# Antibody Fv variants against a YokE-like PH domain-containing protein

The target is a YokE-like PH domain-containing protein from Bacillaceae.

Target sequence: MGQRRDLKELSMYLEEDERIFLYVQSKLDERNGILGVTQNRILFTHKPLMKPAYLDTTSYDSIDYILYTEGTGEGELSIHMNNGDIKYVTSHRLIHLKGVSDIVRMFVNNHQRDLLFRNTFNRKQLLE

Starting Fv, numbered sequentially along each chain: VH: EVQLVQSGAEVKKPGSSVKVSCKASGYTFSGYAISWVRQAPGQGLEWMGEIDELLGTTYYAQKFQGRVTITADESTSTAYMELSSLRSEDTAVYYCARNLEGFVLSGEYWGQGTLVTVSS VL: NFMLTQPHSVSESPGKTVTISCTRSSGSIGDMYVQWYQQRPGSAPTTVIYRDSERPSGVPDRFSGSIDSSSNSASLTISGLKTEDEADYYCQSIDMDLFGAVFGGGTKLTVL

Here is the predicted structure of the unmutated complex.
């Protein structure tokens, strides 16, 4: 019931061509909700029955790196932002969170590579 | 137990339409997506599209865009695939499949298949 | 927009090991998870591997999946072959740009 509200709320924030392909019940900085992974960003939402929805978004190009660790029965994904902030995602759904971390790492690396290529191209144009 | 039970075989004439149903049980229907996959005789699997009723999203393979309509009815836990302007090459077994939780566009459970034969 | 290429057929004797390849035509095989499906004649597909290497409950541990970045391929390995393993096998991944499932062409496994 709560998972359904959270997932529906998540879908309301998607851009026209944006699609969720992975999601997991989790906590973001101690807040329960659903973490979703799209081709462009990570979204986290929680929609309480009687309160306003919570939304957090993290674009891949704002991420410096991520770390994934497992404790007894709980995984933690720490998202280290370029601005020095850290977001902590935990879940008892270990297989799902591990899958999310693997895919997010791939997207972060790809976006960093694409950004570096674009900046190198722009710098070369300015110097030539 | 998760089950996907499809409607029975159909024989159709070229130019007509077919609507195949996929009734789900054993889980919360709106928590998952349903894909439709077809298989022509002696051929491989071909993805047609997917619906996630909770997200309100429906996706179609480009090959079928404009001819296929995928819908769902949460109140009956049933997904539907309708293919219009049928041709003989649309003769195939049509499957529905439910994704692995949290992983769309995957197949965890499959329906038994529905043979659609298109002949004059 | 990529294709997944599998050999048309493979064969091997009972008790031996077979590996079925699944090669991605463009982009990296590691960009998204690969699933493997088994289809016995006249039956619906069943899942034998998801997320590259995970087995669903009830699938024997003689089925394993792996990824090889150097050949841009996924592999399904079946050890201790049994006659009941004779089936068609399909790999599947996801095209993130088109948001669609992509199946390999299928491999017919014969157990001689």
């Amino acid at each position: 019931m709560g998972q359904r509200r959270d997932l529906k709320e998540l879908s309301m924030y998607l851009e026209e061509d944006e699609r969720i392909f992975l999601y997991v019940q989790s906590k973001l900085d101690e807040r329960n909700g659903i973490l979703g992974v799209t081709q462009n960003r990570i979204l986290f939402t929680h929609k309480p029955l009687m309160k306003p929805a919570y939304l957090d978004t993290t674009s891949y190009d704002s991420i410096d790196y991520i770390l994934y660790t497992e404790g007894t029965g709980e995984g933690e994904l720490s998202i280290h932002m370029n601005n020095g902030d850290i977001k902590y995602v935990t879940s008892h759904r270990l297989i799902h969170l591990k899958g999310v971390s693997d895919i997010v790492r791939m997207f972060v690396n790809n976006h960093q590579r694409d950004l570096l290529f674009r900046n190198t191209f722009n710098r070369k144009q300015l110097l030539e | 137990e998760v089950q996907l039970v499809q409607s029975g075989a159909e024989v159709k004439k070229p130019g007509s339409s077919v609507k195949v149903s996929c009734k789900a049980s054993g889980y919360t229907f709106s928590g998952y997506a349903i894909s439709w996959v077809r298989q022509a005789p002696g051929q491989g699997l071909e993805w047609m599209g997917e619906i996630d009723e909770l997200l309100g999203t429906t996706y179609y393979a480009q090959k079928f865009q404009g001819r296929v309509t995928i819908t769902a009815d949460e109140s009956t836990s049933t997904a539907y695939m309708e293919l219009s302007s049928l041709r003989s090459e649309d003769t195939a077994v049509y499957y529905c499949a439910r994704n692995l939780e949290g992983f769309v566009l995957s197949g965890e459970y499959w329906g038994q298949g529905t043979l659609v034969t298109v002949s004059s | 927009n990529f294709m997944l290429t599998q050999p048309h057929s493979v064969s091997e004797s009972p008790g031996k090991t077979v590996t079925i390849s699944c090669t991605r035509s463009s982009g990296s095989i590691g960009d998204m998870y690969v699933q493997w499906y088994q289809q016995r004649p006249g039956s619906a597909p069943t899942t034998v591997i998801y997320r590259d290497s995970e087995r669903p409950s009830g699938v024997p541990d003689r089925f394993s999946g792996s990824i090889d970045s150097s050949s841009n391929s996924a592999s399904l390995t079946i050890s201790g072959l049994k006659t009941e393993d004779e089936a068609d096998y399909y790999c599947q991944s996801i095209d993130m740009d088109l948001f669609g499932a992509v199946f390999g062409g299928g491999t017919k496994l014969t157990v001689l």

All structures and binding changes here are computed predictions, not experimental observations.

## The CDR-H2 loop

The first step puts histidine in place of heavy Leu55, which rests against target Leu7, Ser11 and Ile20. Against the parent, meaning the best design so far, the mutation is predicted to leave the Fv a poorer binder. The variant has no reliable pose, but a polar ring probably suits this largely nonpolar patch less well. Leucine stays.

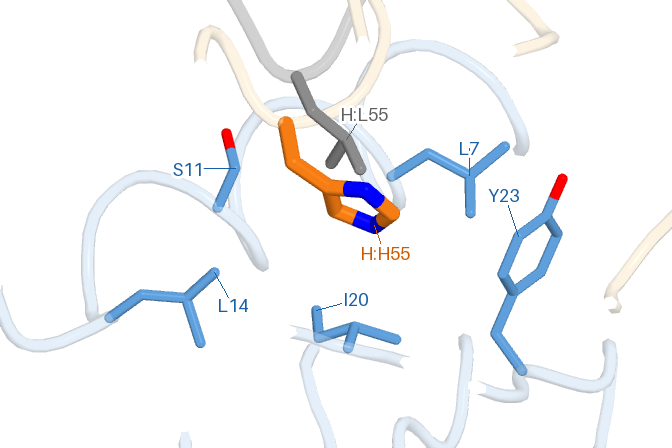
Histidine in place of heavy Leu55 near target Leu7, Ser11 and Ile20, with the old side chain gray, the new one orange and target residues blue. In every panel, a dashed line is a polar contact in that particular model; the text counts only contacts that most of the models share.

Next comes histidine in place of heavy Asp52, which makes no consistent contact with the target. In this variant, the predicted hold on the target is stronger, and it becomes the parent. The histidine lies against target Tyr23 and hydrogen-bonds to it, which plausibly outweighs a lost contact between light Tyr33 and target Gly99.

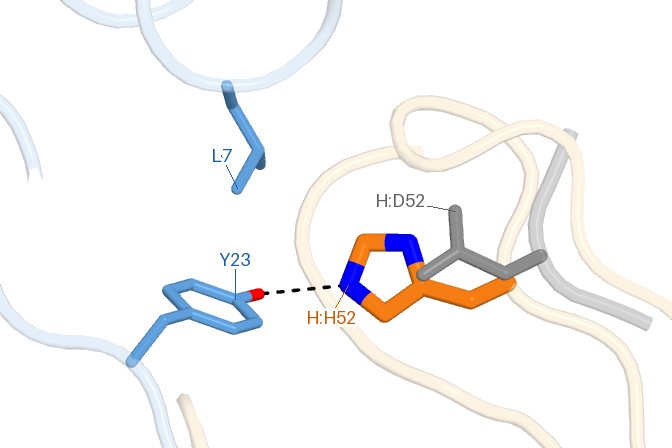
Histidine in place of heavy Asp52, with target Leu7 and Tyr23.

## The CDR-H3 loop

Heavy Glu101 forms a salt bridge with target Arg93 and a backbone hydrogen bond to target His96. With tyrosine in its place, the Fv likely ranks far below the parent in predicted binding. No dependable pose emerges, though the loss of the charge that pairs with arginine is a reasonable explanation.

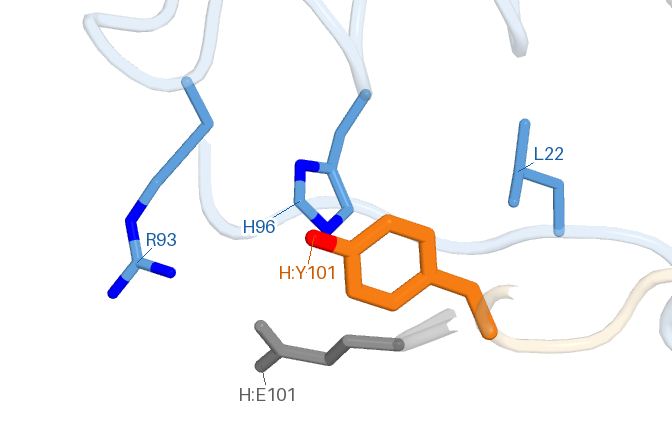
Tyrosine in place of heavy Glu101, with target Leu22, Arg93 and His96.

The following step puts tryptophan in place of heavy Gly102, whose backbone hydrogen-bonds to that of target Tyr23. The mutation is predicted to make a much poorer binder than the parent. Its contacts are uncertain, but two backbones this close probably leave no room for an indole ring.

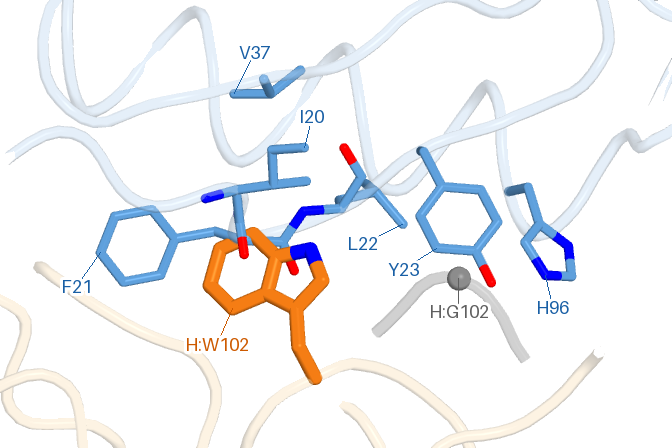
Tryptophan in place of heavy Gly102, overlaid on the parent's pose beside target Phe21, Leu22 and Tyr23.

Methionine in place of heavy Gly102 brings a flexible side chain to the same backbone pairing. The modelled hold on the target is again much weaker, with no trustworthy pose. Flexibility apparently cannot make up for added bulk, and glycine remains.

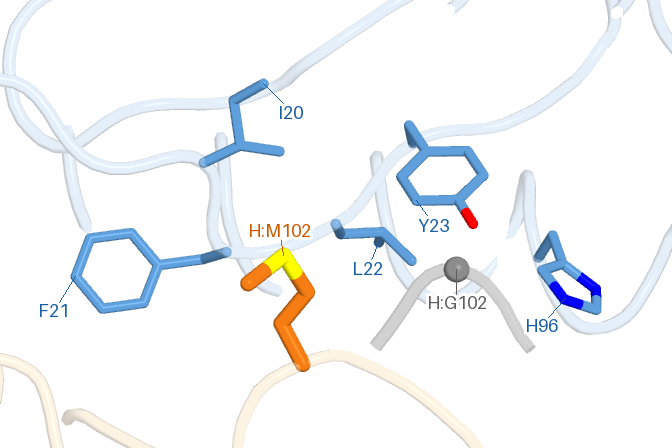
Methionine in place of heavy Gly102, overlaid on the parent's pose beside target Phe21, Leu22 and Tyr23.

## Across the heavy-chain loops

In the current parent, heavy Leu55 touches target Leu7, Ile20 and Tyr23 and makes a backbone hydrogen bond to target Ser11. With tyrosine in its place, the Fv is expected to rank far below the parent as a binder. The pose is unresolved, but the long, rigid ring may not fit where leucine does.

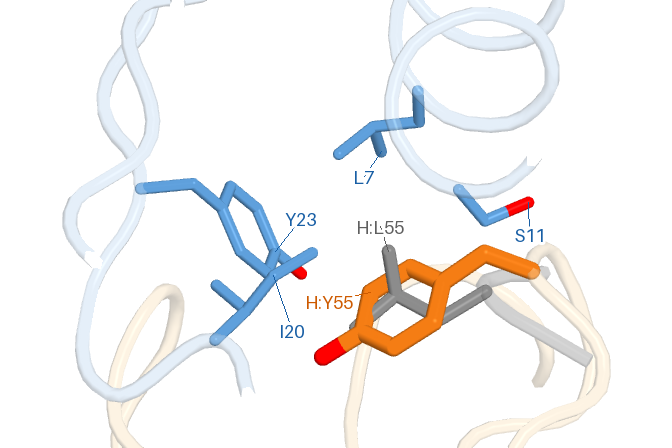
Tyrosine in place of heavy Leu55, with target Leu7, Ser11, Ile20 and Tyr23.

Threonine in place of heavy His52 changes the residue that both leans on target Tyr23 and hydrogen-bonds to it. Against the parent, this is predicted to give a far poorer binder. The variant cannot be placed reliably, though threonine is plausibly too short to take over either interaction.

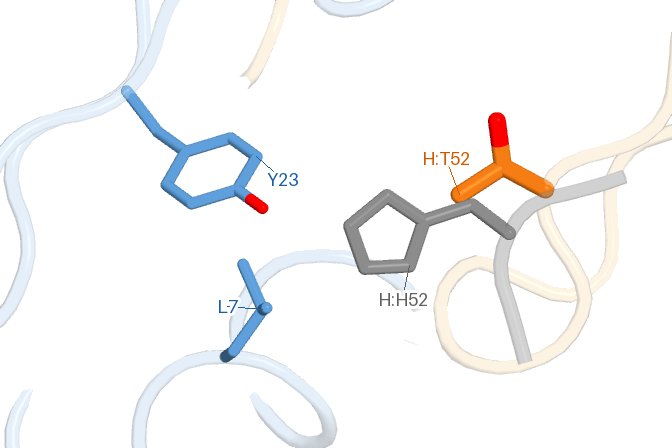
Threonine in place of heavy His52, with target Leu7 and Tyr23.

One step combines leucine in place of heavy Gly31 with tyrosine in place of heavy Gly102. Both glycines hydrogen-bond through their backbones to target Tyr23. In this variant, the computed hold is much weaker. There is no clear pose, and this step alone cannot divide the loss between the mutations.

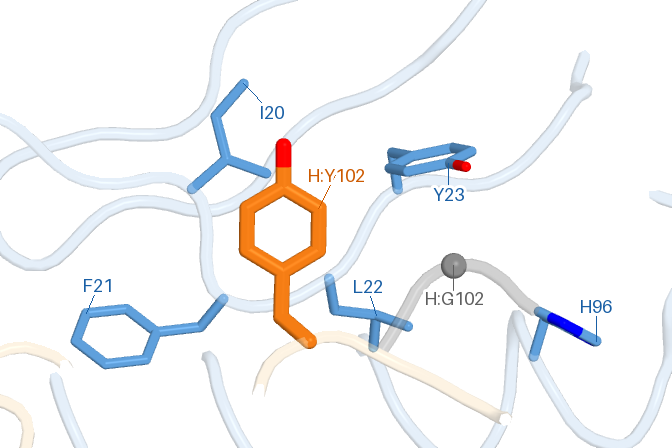
Tyrosine in place of heavy Gly102 in the double variant, overlaid on the parent's pose near target Phe21, Leu22 and Tyr23.

Heavy Val104 pairs backbones with target Phe21 and also sits against that residue. With tyrosine in its place, the Fv likely ranks below the parent in modelled binding. The backbone bond survives, but the ring lies on target Arg19 and Ile20 instead. Heavy Leu55 gains packing against target Ser11, and light Ile94 against target Phe21, apparently too little to offset the loss of valine's own contact.

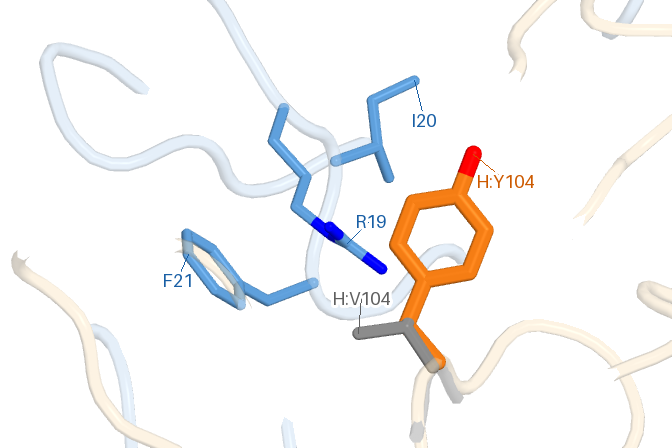
Tyrosine in place of heavy Val104, with target Arg19, Ile20 and Phe21.

Tyrosine in place of heavy Gly102, the backbone partner of target Tyr23, now comes alone. It is predicted to leave the Fv a much poorer binder than the parent, with no settled pose. This mutation could therefore account for the double variant's loss, and like tryptophan and methionine it suggests crowding.

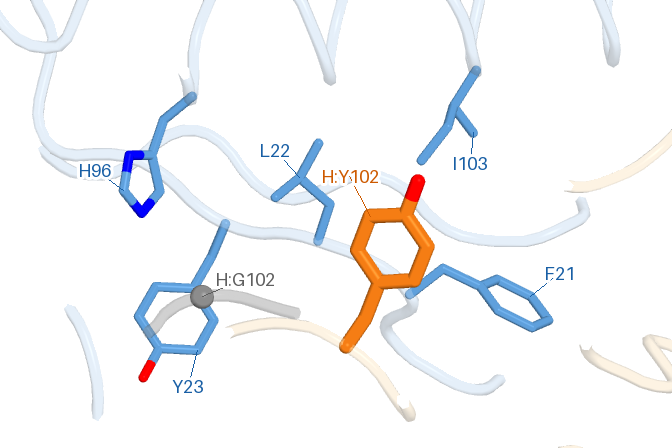
Tyrosine in place of heavy Gly102, overlaid on the parent's pose near target Leu22, Tyr23 and His96.

Next is aspartate in place of heavy Gly31, which also bonds to target Tyr23 through its backbone. The predicted hold is stronger, and the mutation is carried forward. Aspartate keeps that bond and adds a salt bridge with target Arg4, the likely source of the gain. Elsewhere, light Met32 shifts from target Phe21 to Ile103, light Tyr33 shifts from target Ile103 to Gly99, and light Met96 reaches target Met106.

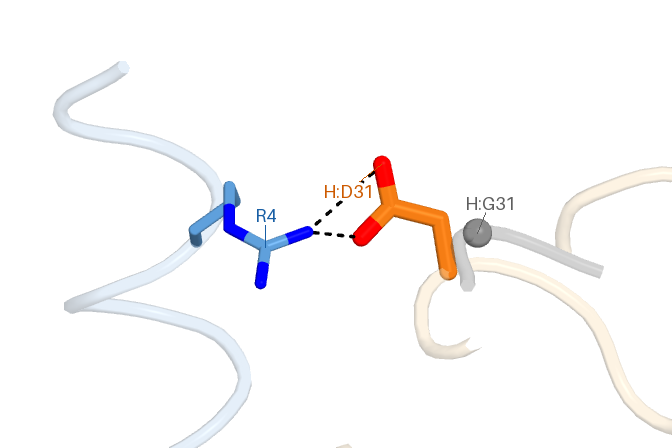
Aspartate in place of heavy Gly31, with target Arg4.

Methionine in place of heavy Val104 revisits the backbone bond and packing with target Phe21. With it, the Fv is expected to rank above the parent as a binder, so the mutation is kept. Unlike tyrosine, methionine preserves both interactions. The partners are unchanged, so the contacts do not explain the gain, although a flexible chain may fit the ring more closely.

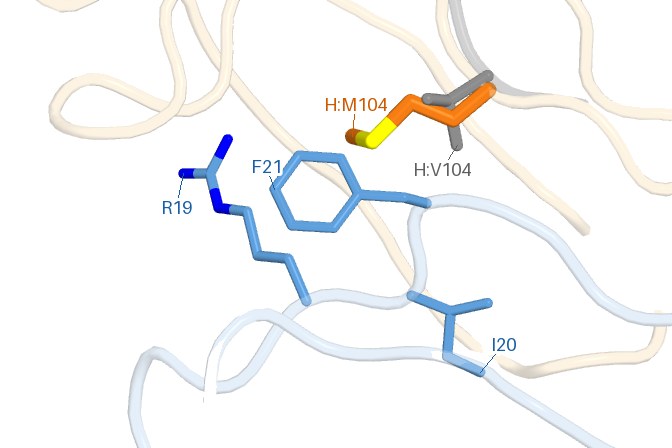
Methionine in place of heavy Val104, with target Arg19, Ile20 and Phe21.

## The light-chain loops and CDR-H3

Light Met96 lies against target Phe21, Met106 and Phe107. Valine in its place is predicted to make a better binder, which becomes the parent. Valine keeps both phenylalanine contacts and gives up target Met106, while heavy Leu54 picks up target Lys8. A compact side chain may settle against the rings with less loss of freedom.

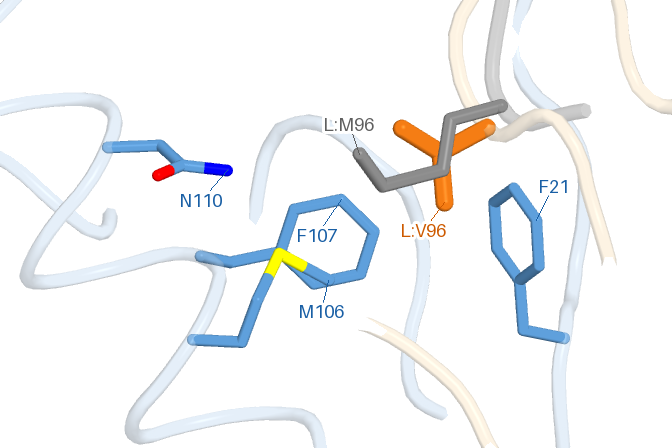
Valine in place of light Met96, with target Phe21, Met106 and Phe107.

Another step pairs isoleucine in place of heavy Phe103, which touches target Leu22 and His96, with serine in place of light Asp31, which touches target Met106. The modelled hold is weaker, and neither is kept. Isoleucine retains only target Leu22, and serine merely grazes target Ile103 and Met106. Light Tyr33 gains target Leu22 but loses its hydrogen bond to target Asp102, and heavy His52 no longer rests on target Tyr23. Looser packing may be the cause, but neither mutation can be singled out.

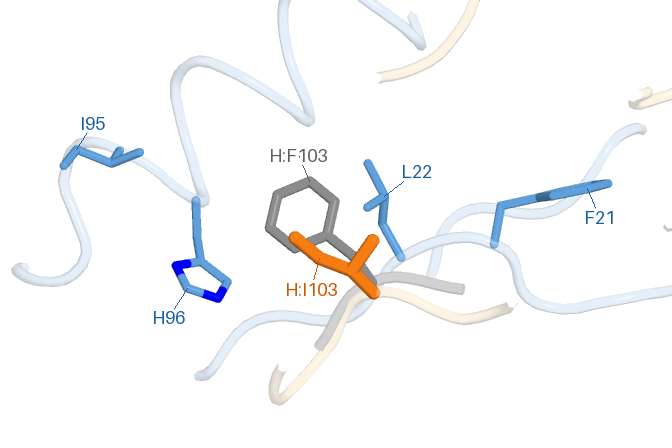
Isoleucine in place of heavy Phe103, with target Phe21, Leu22, Ile95 and His96.

Isoleucine in place of heavy Ser106 and leucine in place of heavy Gly107 change two residues with no lasting target contact. With both, the Fv likely ranks above the parent in predicted binding, and the pair is carried forward. Neither new residue steadily touches the target, although heavy Leu55 now reaches target Leu10. The effect may be indirect, perhaps through loop shape, and cannot be assigned to either alone.

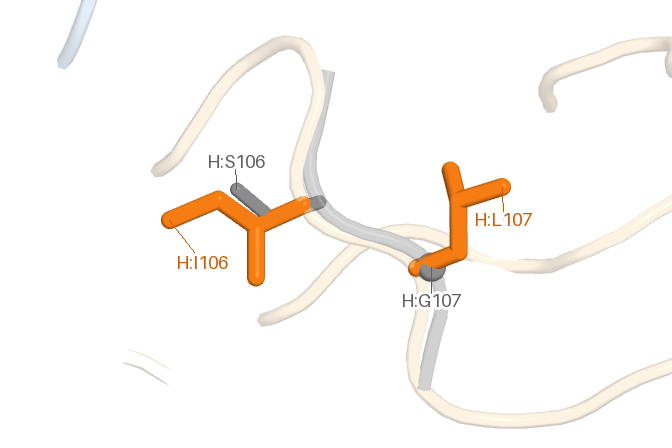
Isoleucine in place of heavy Ser106 and leucine in place of heavy Gly107, with no target residue near enough to draw.

## CDR-H2 at the target's N-terminal helix

Histidine in place of heavy Leu55 recurs in this parent, where leucine touches target Leu7, Leu10, Ser11, Ile20 and Tyr23. It is predicted to leave the Fv a far poorer binder, so leucine stays. Histidine keeps the backbone hydrogen bond to target Ser11 and most of the packing, and adds a bond to the backbone of target Leu7, but loses target Tyr23. The extra bond probably does not repay burying a polar ring.

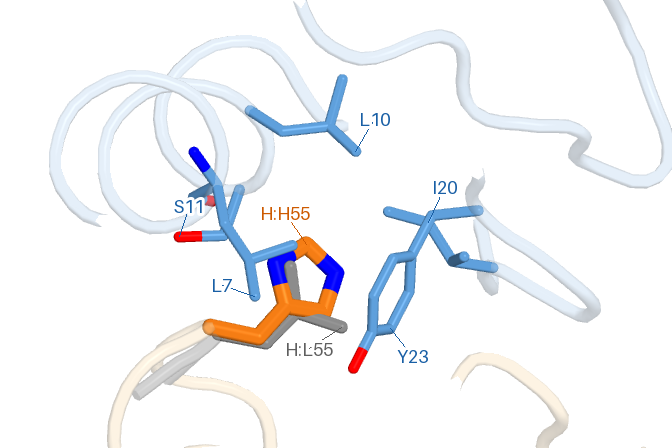
Histidine in place of heavy Leu55, with target Leu7, Leu10, Ser11, Ile20 and Tyr23.

## The whole interface

The best design carries heavy Asp31, His52, Met104, Ile106 and Leu107, plus light Val96. It is predicted to bind far better than the starting Fv.

Final Fv: VH: EVQLVQSGAEVKKPGSSVKVSCKASGYTFSDYAISWVRQAPGQGLEWMGEIHELLGTTYYAQKFQGRVTITADESTSTAYMELSSLRSEDTAVYYCARNLEGFMLILEYWGQGTLVTVSS VL: NFMLTQPHSVSESPGKTVTISCTRSSGSIGDMYVQWYQQRPGSAPTTVIYRDSERPSGVPDRFSGSIDSSSNSASLTISGLKTEDEADYYCQSIDVDLFGAVFGGGTKLTVL

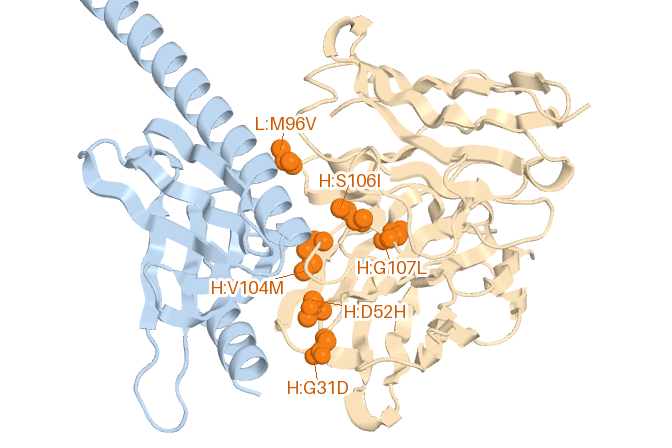
The final complex, with the target pale blue, the Fv pale orange and side chains that differ from the start as orange spheres.

The predictions favor a CDR-H3 that pairs its backbone with the target strand from Phe21 to Tyr23. That means glycine at heavy 102 and a nonaromatic, hydrophobic side chain at heavy 104, where methionine leads valine. Around this core they favor histidine at heavy 52 for target Tyr23, leucine at heavy 55 for the patch around target Leu7, and compact valine at light 96 for target Phe21 and Phe107. Acidic residues at heavy 31 and 101 match target Arg4 and Arg93, and the hydrophobic pair at heavy 106 and 107 seems to help indirectly.

They weigh against bulk at heavy 102, histidine or tyrosine at heavy 55, short polar side chains at heavy 52, tyrosine at heavy 101 or 104, and shrinking heavy Phe103 and light Asp31 together.